# Shaping a minibinder against a Chitinophaga PH domain-containing protein

The target, a PH domain-containing protein from Chitinophaga: MPLSRLQRTIEGLRQLAARSRAGNFLEVLPETVIIRPLGDERLFVKAVWMALYVVPLAYGGYVLLYGLDSWLAPPLLLLFCIITGRDIYLVTFGQQYVDIDLKARVFRLQRLHQFYNTPPVSEVPFDRVKQVTLTHVSVHRLVKLYRISFVDHEDQVITYFDLRPDVFSFYLAGKLRLLLTVVLKSC

The starting binder, 68 residues long: MSIIEEALAAFRRAREEAERNGEDPDEAVFEALFTLLDILHENIDDDEDAFEIEEQILDAAYDFFMGR

Computed backbone of the complex, before any changes:
């Protein structure tokens, strides 16, 4: 059993992760490997993001209590607080993960989409996947992501997950693609 | 010419073409790298050799960006 290639790839990823902003993004269990595509951000960074969202809420509250003379302002402020609260929740407590189940031979993807929606659970059998591709995708003119896609034998994308480029370097993303390819070819 | 030398040459060509066209040269190199990795297993029969070459290409790309 070529246990050495899979374990060497995991070990290399763990060592790279320890030096990176991705932190503890890879969790290795006896029969599964869990990947956190959003990384494991430090508490200080989370606190800074929370402060950036709290300031607009505090300002809006002040304006509502002391300054605003429009009957439309309370509904608009409430909508703003709901949107901002959703973003704070997603930054603070939202998670995405990819579960490599080596025993069942499937990839499980869970994406947190919106506050009120249950994220879809996608199961992709190893047998359906021809290859794993890595691309640099522009979601918005200013937002670029590394996209890892599972491609079937008909060259159609089954599903994908995205890596944050401010957390994952191209090198770390490439090594992660290599891990998935090793899993497909060796297991 | 080795596969690594061919990869480095492809990276240089992609960078130079992007610079001539006014495009982002780093993005062009990324696309060349990812395309090369996608086709590698189709062109290498032995999976262990292909894994080794993938690691070497990734390392070469890292050195390319660090050394510019």
């Amino acid at each position: 059993m070529p246990l050495s290639r899979l374990q060497r790839t995991i070990e290399g990823l763990r060592q790279l992760a320890a030096r990176s902003r991705a932190g503890n993004f890879l969790e290795v269990l006896p029969e599964t490997v869990i990947i956190r595509p959003l990384g494991d951000e430090r508490l200080f960074v989370k606190a800074v993001w929370m402060a950036l969202y709290v300031v607009p809420l505090a300002y809006g509250g002040y304006v509502l209590l002391y300054g605003l003379d429009s009957w439309l302002a309370p509904p608009l402020l409430l909508l703003f607080c709901i949107i901002t609260g959703r973003d704070i929740y997603l930054v603070t407590f939202g998670q995405q993960y990819v579960d490599i189940d080596l025993k069942a031979r499937v990839f499980r993807l869970q994406r947190l989409h919106q506050f009120y929606n249950t994220p879809p659970v996608s199961e992709v059998p190893f047998d359906r996947v021809k290859q794993v591709t890595l691309t640099h995708v522009s979601v918005h003119r200013l937002v670029k992501l590394y996209r890892i896609s599972f491609v079937d034998h008909e060259d159609q994308v089954i599903t994908y997950f995205d890596l944050r480029p401010d957390v994952f370097s191209f090198y770390l993303a490439g090594k992660l693609r290599l891990l998935l390819t090793v899993v497909l070819k060796s297991c | 010419m080795s596969i690594i030398e061919e990869a480095l040459a492809a990276f240089r060509r992609a960078r130079e073409e992007a610079e001539r066209n006014g495009e982002d040269p780093d993005e062009a190199v990324f696309e060349a790298l990812f395309t090369l990795l996608d086709i590698l297993h189709e062109n290498i029969d032995d999976d262990e050799d292909a894994f080794e070459i993938e690691e070497q290409i990734l390392d070469a790309a890292y050195d390319f960006f660090m050394g510019r």

The binder's second and third helices lie across helical target residues from F170 to K185 and strand residues from K130 to H136, also reaching K144, Y146 and the target's N-terminal region. The site mixes hydrophobic side chains with lysines and arginines. All structures and binding effects here are predicted by computer, not measured in a laboratory.

## 1. H41D and E54M

Binder H41 rests against target T181 and K185, while binder E54 pairs with target R177 and touches L178. Would H41D with E54M strengthen the grip?

Yes, predicted binding improves, and both substitutions are kept. D41 forms salt bridges with R177 and K185, and M54 lies against L178. The aspartate may serve two positive charges while methionine suits the leucine, but neither change is tested alone.

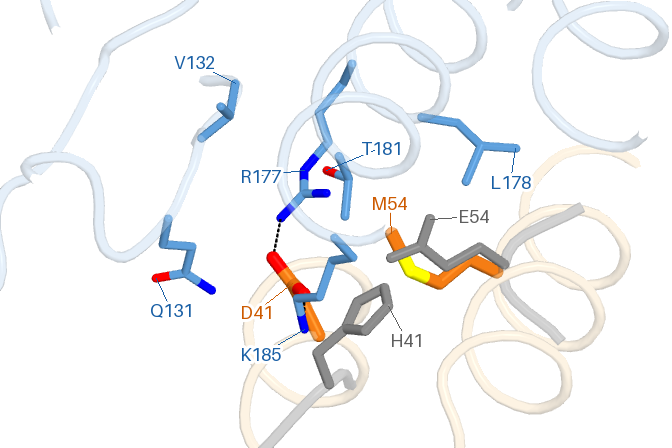
H41D and E54M near target R177, L178, T181 and K185, with old side chains gray, new ones orange and target residues blue. Here and below, any dashes link polar atoms that lie close in one sampled model; the text goes by what most predictions agree on, which may be fewer bonds.

## 2. E48Q

Binder E48 forms a salt bridge with target R5. Gain, loss or no change from E48Q?

A predicted loss. Glutamine still hydrogen-bonds to R5, but a neutral amide probably attracts the arginine less than a carboxylate does.

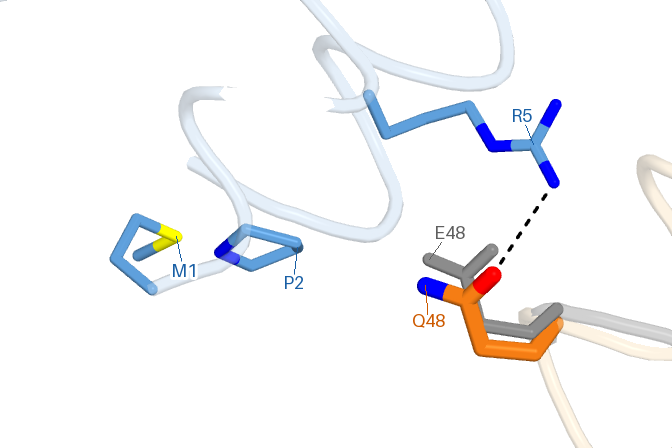
E48Q beside target M1, P2 and R5.

## 3. A61Y

Binder A61 only grazes target F170. Does the A61Y variant bind more tightly than the best design so far?

No, it is predicted to bind far less tightly, and it cannot be placed reliably on the target. There may be too little room for a tyrosine ring here.

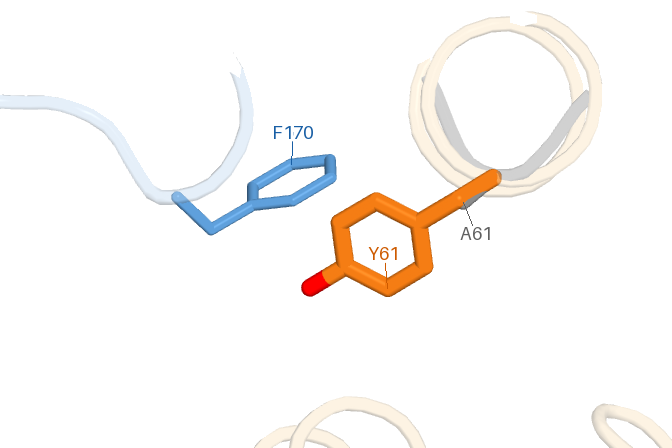
A61Y near target F170, with the variant laid onto the earlier design's pose.

## 4. E52S

Binder E52 makes only marginal contact with target R5. Which binds more tightly, the E52S variant or the best design so far?

The best design so far, by a wide computed margin. Serine also just brushes R5, while binder D38 loses a backbone hydrogen bond to target Q131 and binder F51 leaves target L178. Losing negative charge near R5 may matter, but the local contacts do not explain so large a drop.

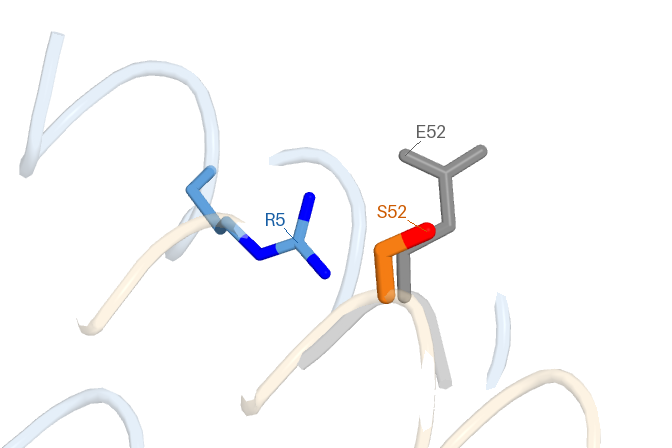
E52S beside target R5.

## 5. D47S

Binder D47 sits against target K185. Is D47S bad news for binding?

Yes, predicted binding weakens. Serine makes no lasting target contact, although binder D46 now touches K185. Removing an acid beside this lysine probably costs some attraction.

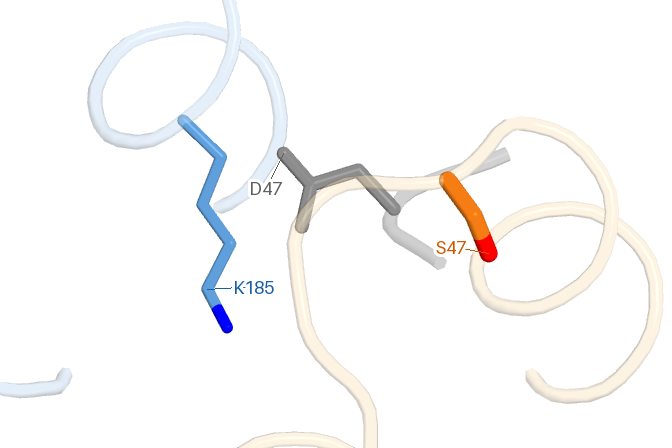
D47S beside target K185.

## 6. F51I

Binder F51 spreads across target R5, L178, T181, V182 and K185. Would F51I strengthen the grip?

Yes, the modelled grip is stronger, and F51I joins H41D and E54M in the best design so far. Isoleucine nestles against target M1, V182 and K185. Binder D47 gains a salt bridge with K185, and binder E48 trades its bridge with R5 for contact with M1. The smaller hydrophobic side chain may let this end of the interface settle differently.

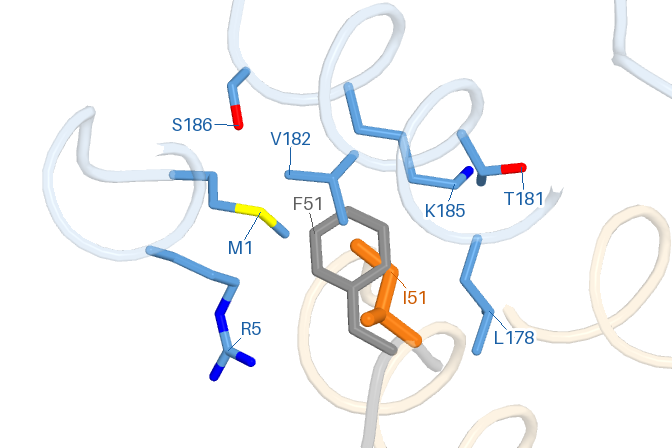
F51I among target M1, R5, L178, T181, V182 and K185.

## 7. D38N

Binder D38 touches target T133 and forms a salt bridge with R177. Gain, loss or no change from D38N?

A computed loss. Asparagine stays against T133 and hydrogen-bonds to R177 and the backbone of target L134. These bonds apparently do not make up for the charge pair.

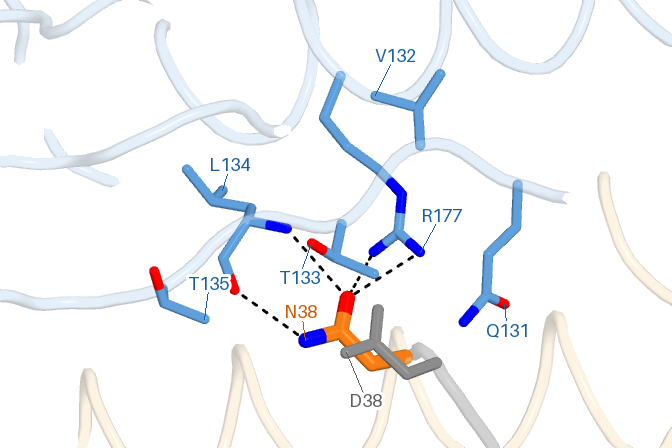
D38N near target T133, L134 and R177.

## 8. E42R and Y62P

Binder E42 pairs with target K130 and touches Q131, while binder Y62 leans on target Y171. Does a variant with E42R and Y62P bind more tightly than the best design so far?

No, predicted binding is far weaker, with no dependable bound arrangement. Arginine could repel K130 and proline could disrupt the binder's third helix, but their effects cannot be separated.

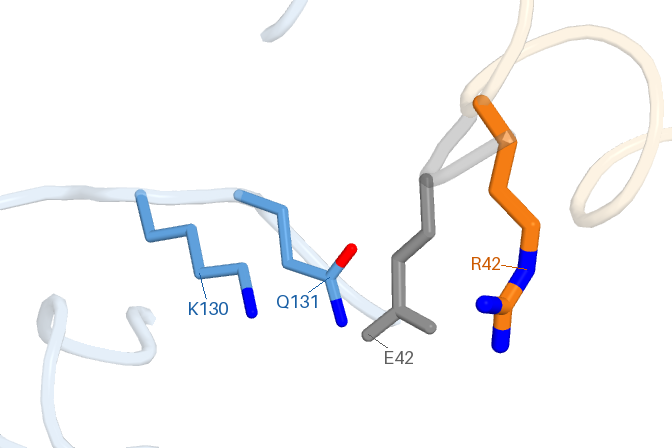
E42R beside target K130 and Q131.

## 9. E42Q and D59R

Binder E42 bridges to target K130, and binder D59 bridges to target K175 and hydrogen-bonds to Y171. Which binds more tightly, a variant with E42Q and D59R or the best design so far?

The prediction favors the best design so far. Q42 hydrogen-bonds to target Q131, and R59 scarcely reaches Y171. Both lysines lose an acidic partner, and either loss could contribute.

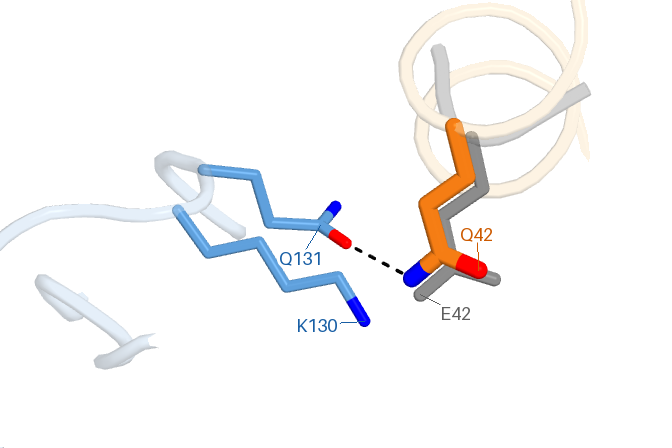
E42Q beside target K130 and Q131.

## 10. L58N

Binder L58 fits against target Y171, G174 and K175. Is L58N bad news for binding?

Yes, very bad news in the prediction. Asparagine keeps Y171 and G174 but loses K175, and binder D41 loses its bridge to target R177. The surface over the tiny glycine probably suits a nonpolar side chain better than an amide, which is costly to remove from water.

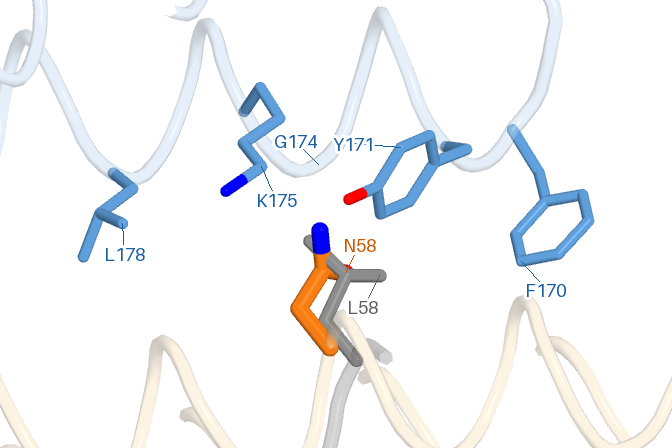
L58N near target Y171, G174 and K175.

## 11. E42K and E48M

Binder E42 pairs with target K130, and binder E48 touches target M1. Would E42K with E48M strengthen the grip?

No, the computed grip weakens greatly. K42 puts a positive charge close to K130, M48 rests on target R5, and binder I51 loses M1. Repulsion is a plausible cause, though E48M may share the blame.

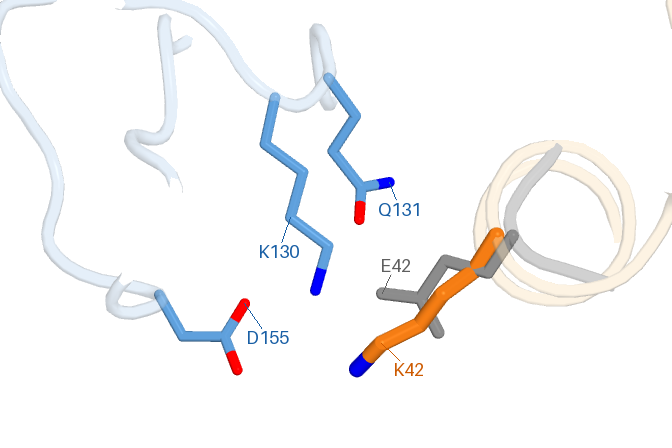
E42K near target K130, Q131 and D155.

## 12. E42N and L58M

Binder E42 engages target K130 and Q131, and binder L58 covers target Y171, G174 and K175. Gain, loss or no change from E42N with L58M?

A modelled loss. N42 hydrogen-bonds to Q131 but gives up K130. M58 keeps only Y171 and G174, and binder E55 loses its salt bridge with K175. Weaker engagement of either lysine could be responsible.

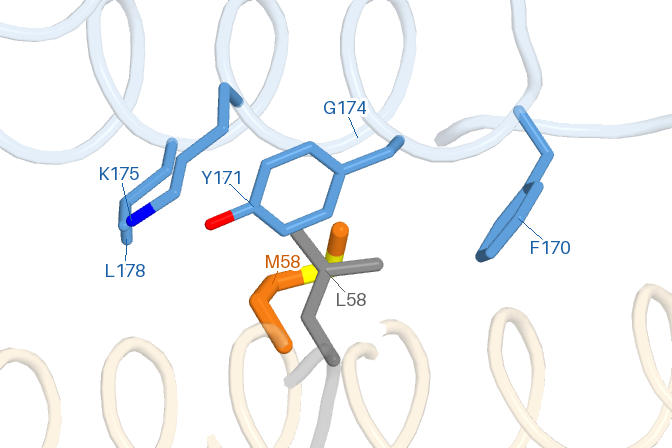
L58M near target Y171, G174 and K175.

## 13. L37I

Binder L37 lies against target R177. Does the L37I variant bind more tightly than the best design so far?

No, it is expected to bind less tightly. Isoleucine still touches R177, so the contacts offer no clear explanation. Its branch next to the backbone may suit this helical position less well.

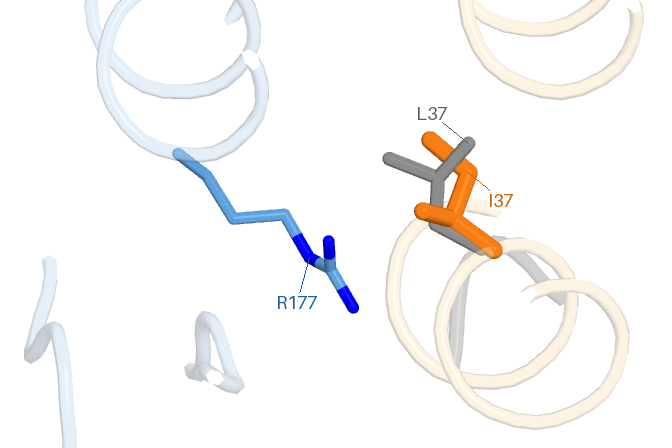
L37I beside target R177.

## 14. D41N and Y62N

Binder D41 bridges target R177 and K185, and binder Y62 meets target Y171. Which binds more tightly, a variant with D41N and Y62N or the best design so far?

The best design so far, by a large predicted margin. N41 makes hydrogen bonds to target Q131 and K185 in place of the salt bridges, while N62 still touches Y171. The missing charge, the missing ring or both may account for the drop.

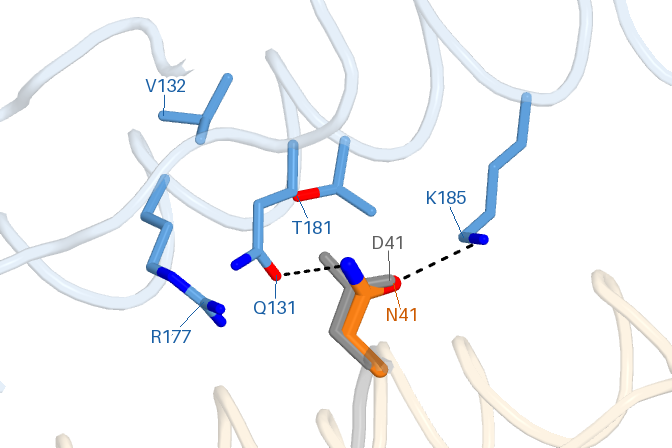
D41N near target Q131, R177 and K185.

## 15. D47Q

Binder D47 touches target K185 and forms a salt bridge with it. Is D47Q bad news for binding?

Yes, computed binding is weaker. Glutamine keeps the contact but not the bridge. Taken with D47S, this suggests that negative charge matters at this position.

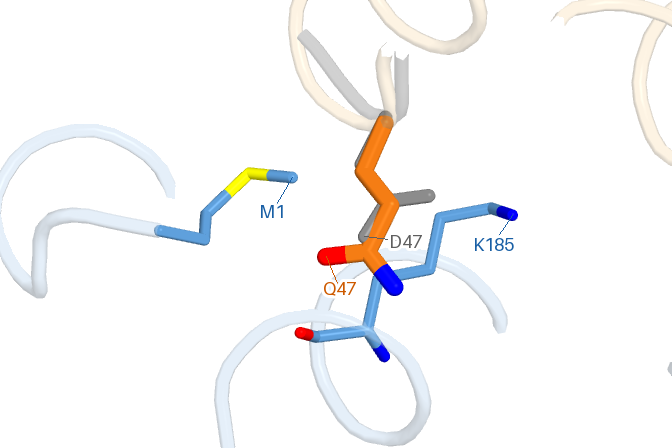
D47Q near target M1 and K185.

## The best design

The best design overall carries H41D, F51I and E54M, and is predicted to bind far better than the start, with a confidently modelled interface.

Its sequence: MSIIEEALAAFRRAREEAERNGEDPDEAVFEALFTLLDILDENIDDDEDAIEIMEQILDAAYDFFMGR

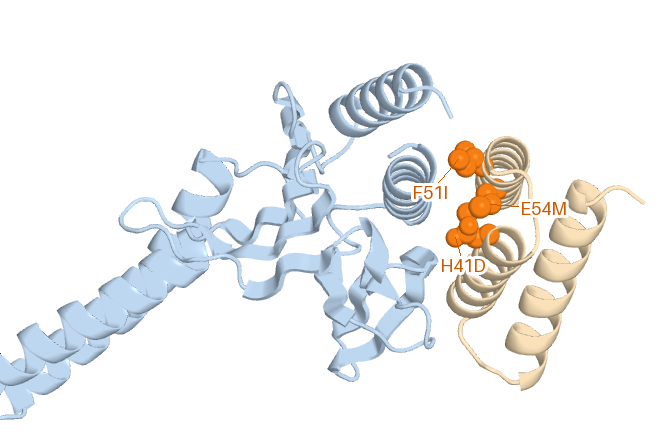
The final complex, with the target pale blue, the binder pale orange and the side chains changed by H41D, F51I and E54M as orange spheres.

## What does this target want from a binder?

The predictions favor acids facing the target's positive charges: binder D38 at target R177, D41 between R177 and K185, and D47 at K185. Binder E42 at target K130 and D59 at K175 fit the pattern, though they, like D41, are changed only alongside another residue. Glutamates at binder positions 48 and 52 are also favored, at least before F51I.

Between the charges, the predictions favor nonpolar side chains of particular shapes on the binder: isoleucine over phenylalanine at 51, leucine at 37 and 58, and possibly methionine at 54. Binder F30, L33 and F65 cover target F170, binder F34 meets the target's strands, and binder Y62 meets target Y171, but their individual contributions are untested.

The predictions argue against neutralizing or reversing these acids, placing asparagine at binder position 58, or adding a bulky ring at 61. Proline within the third helix is also a likely liability.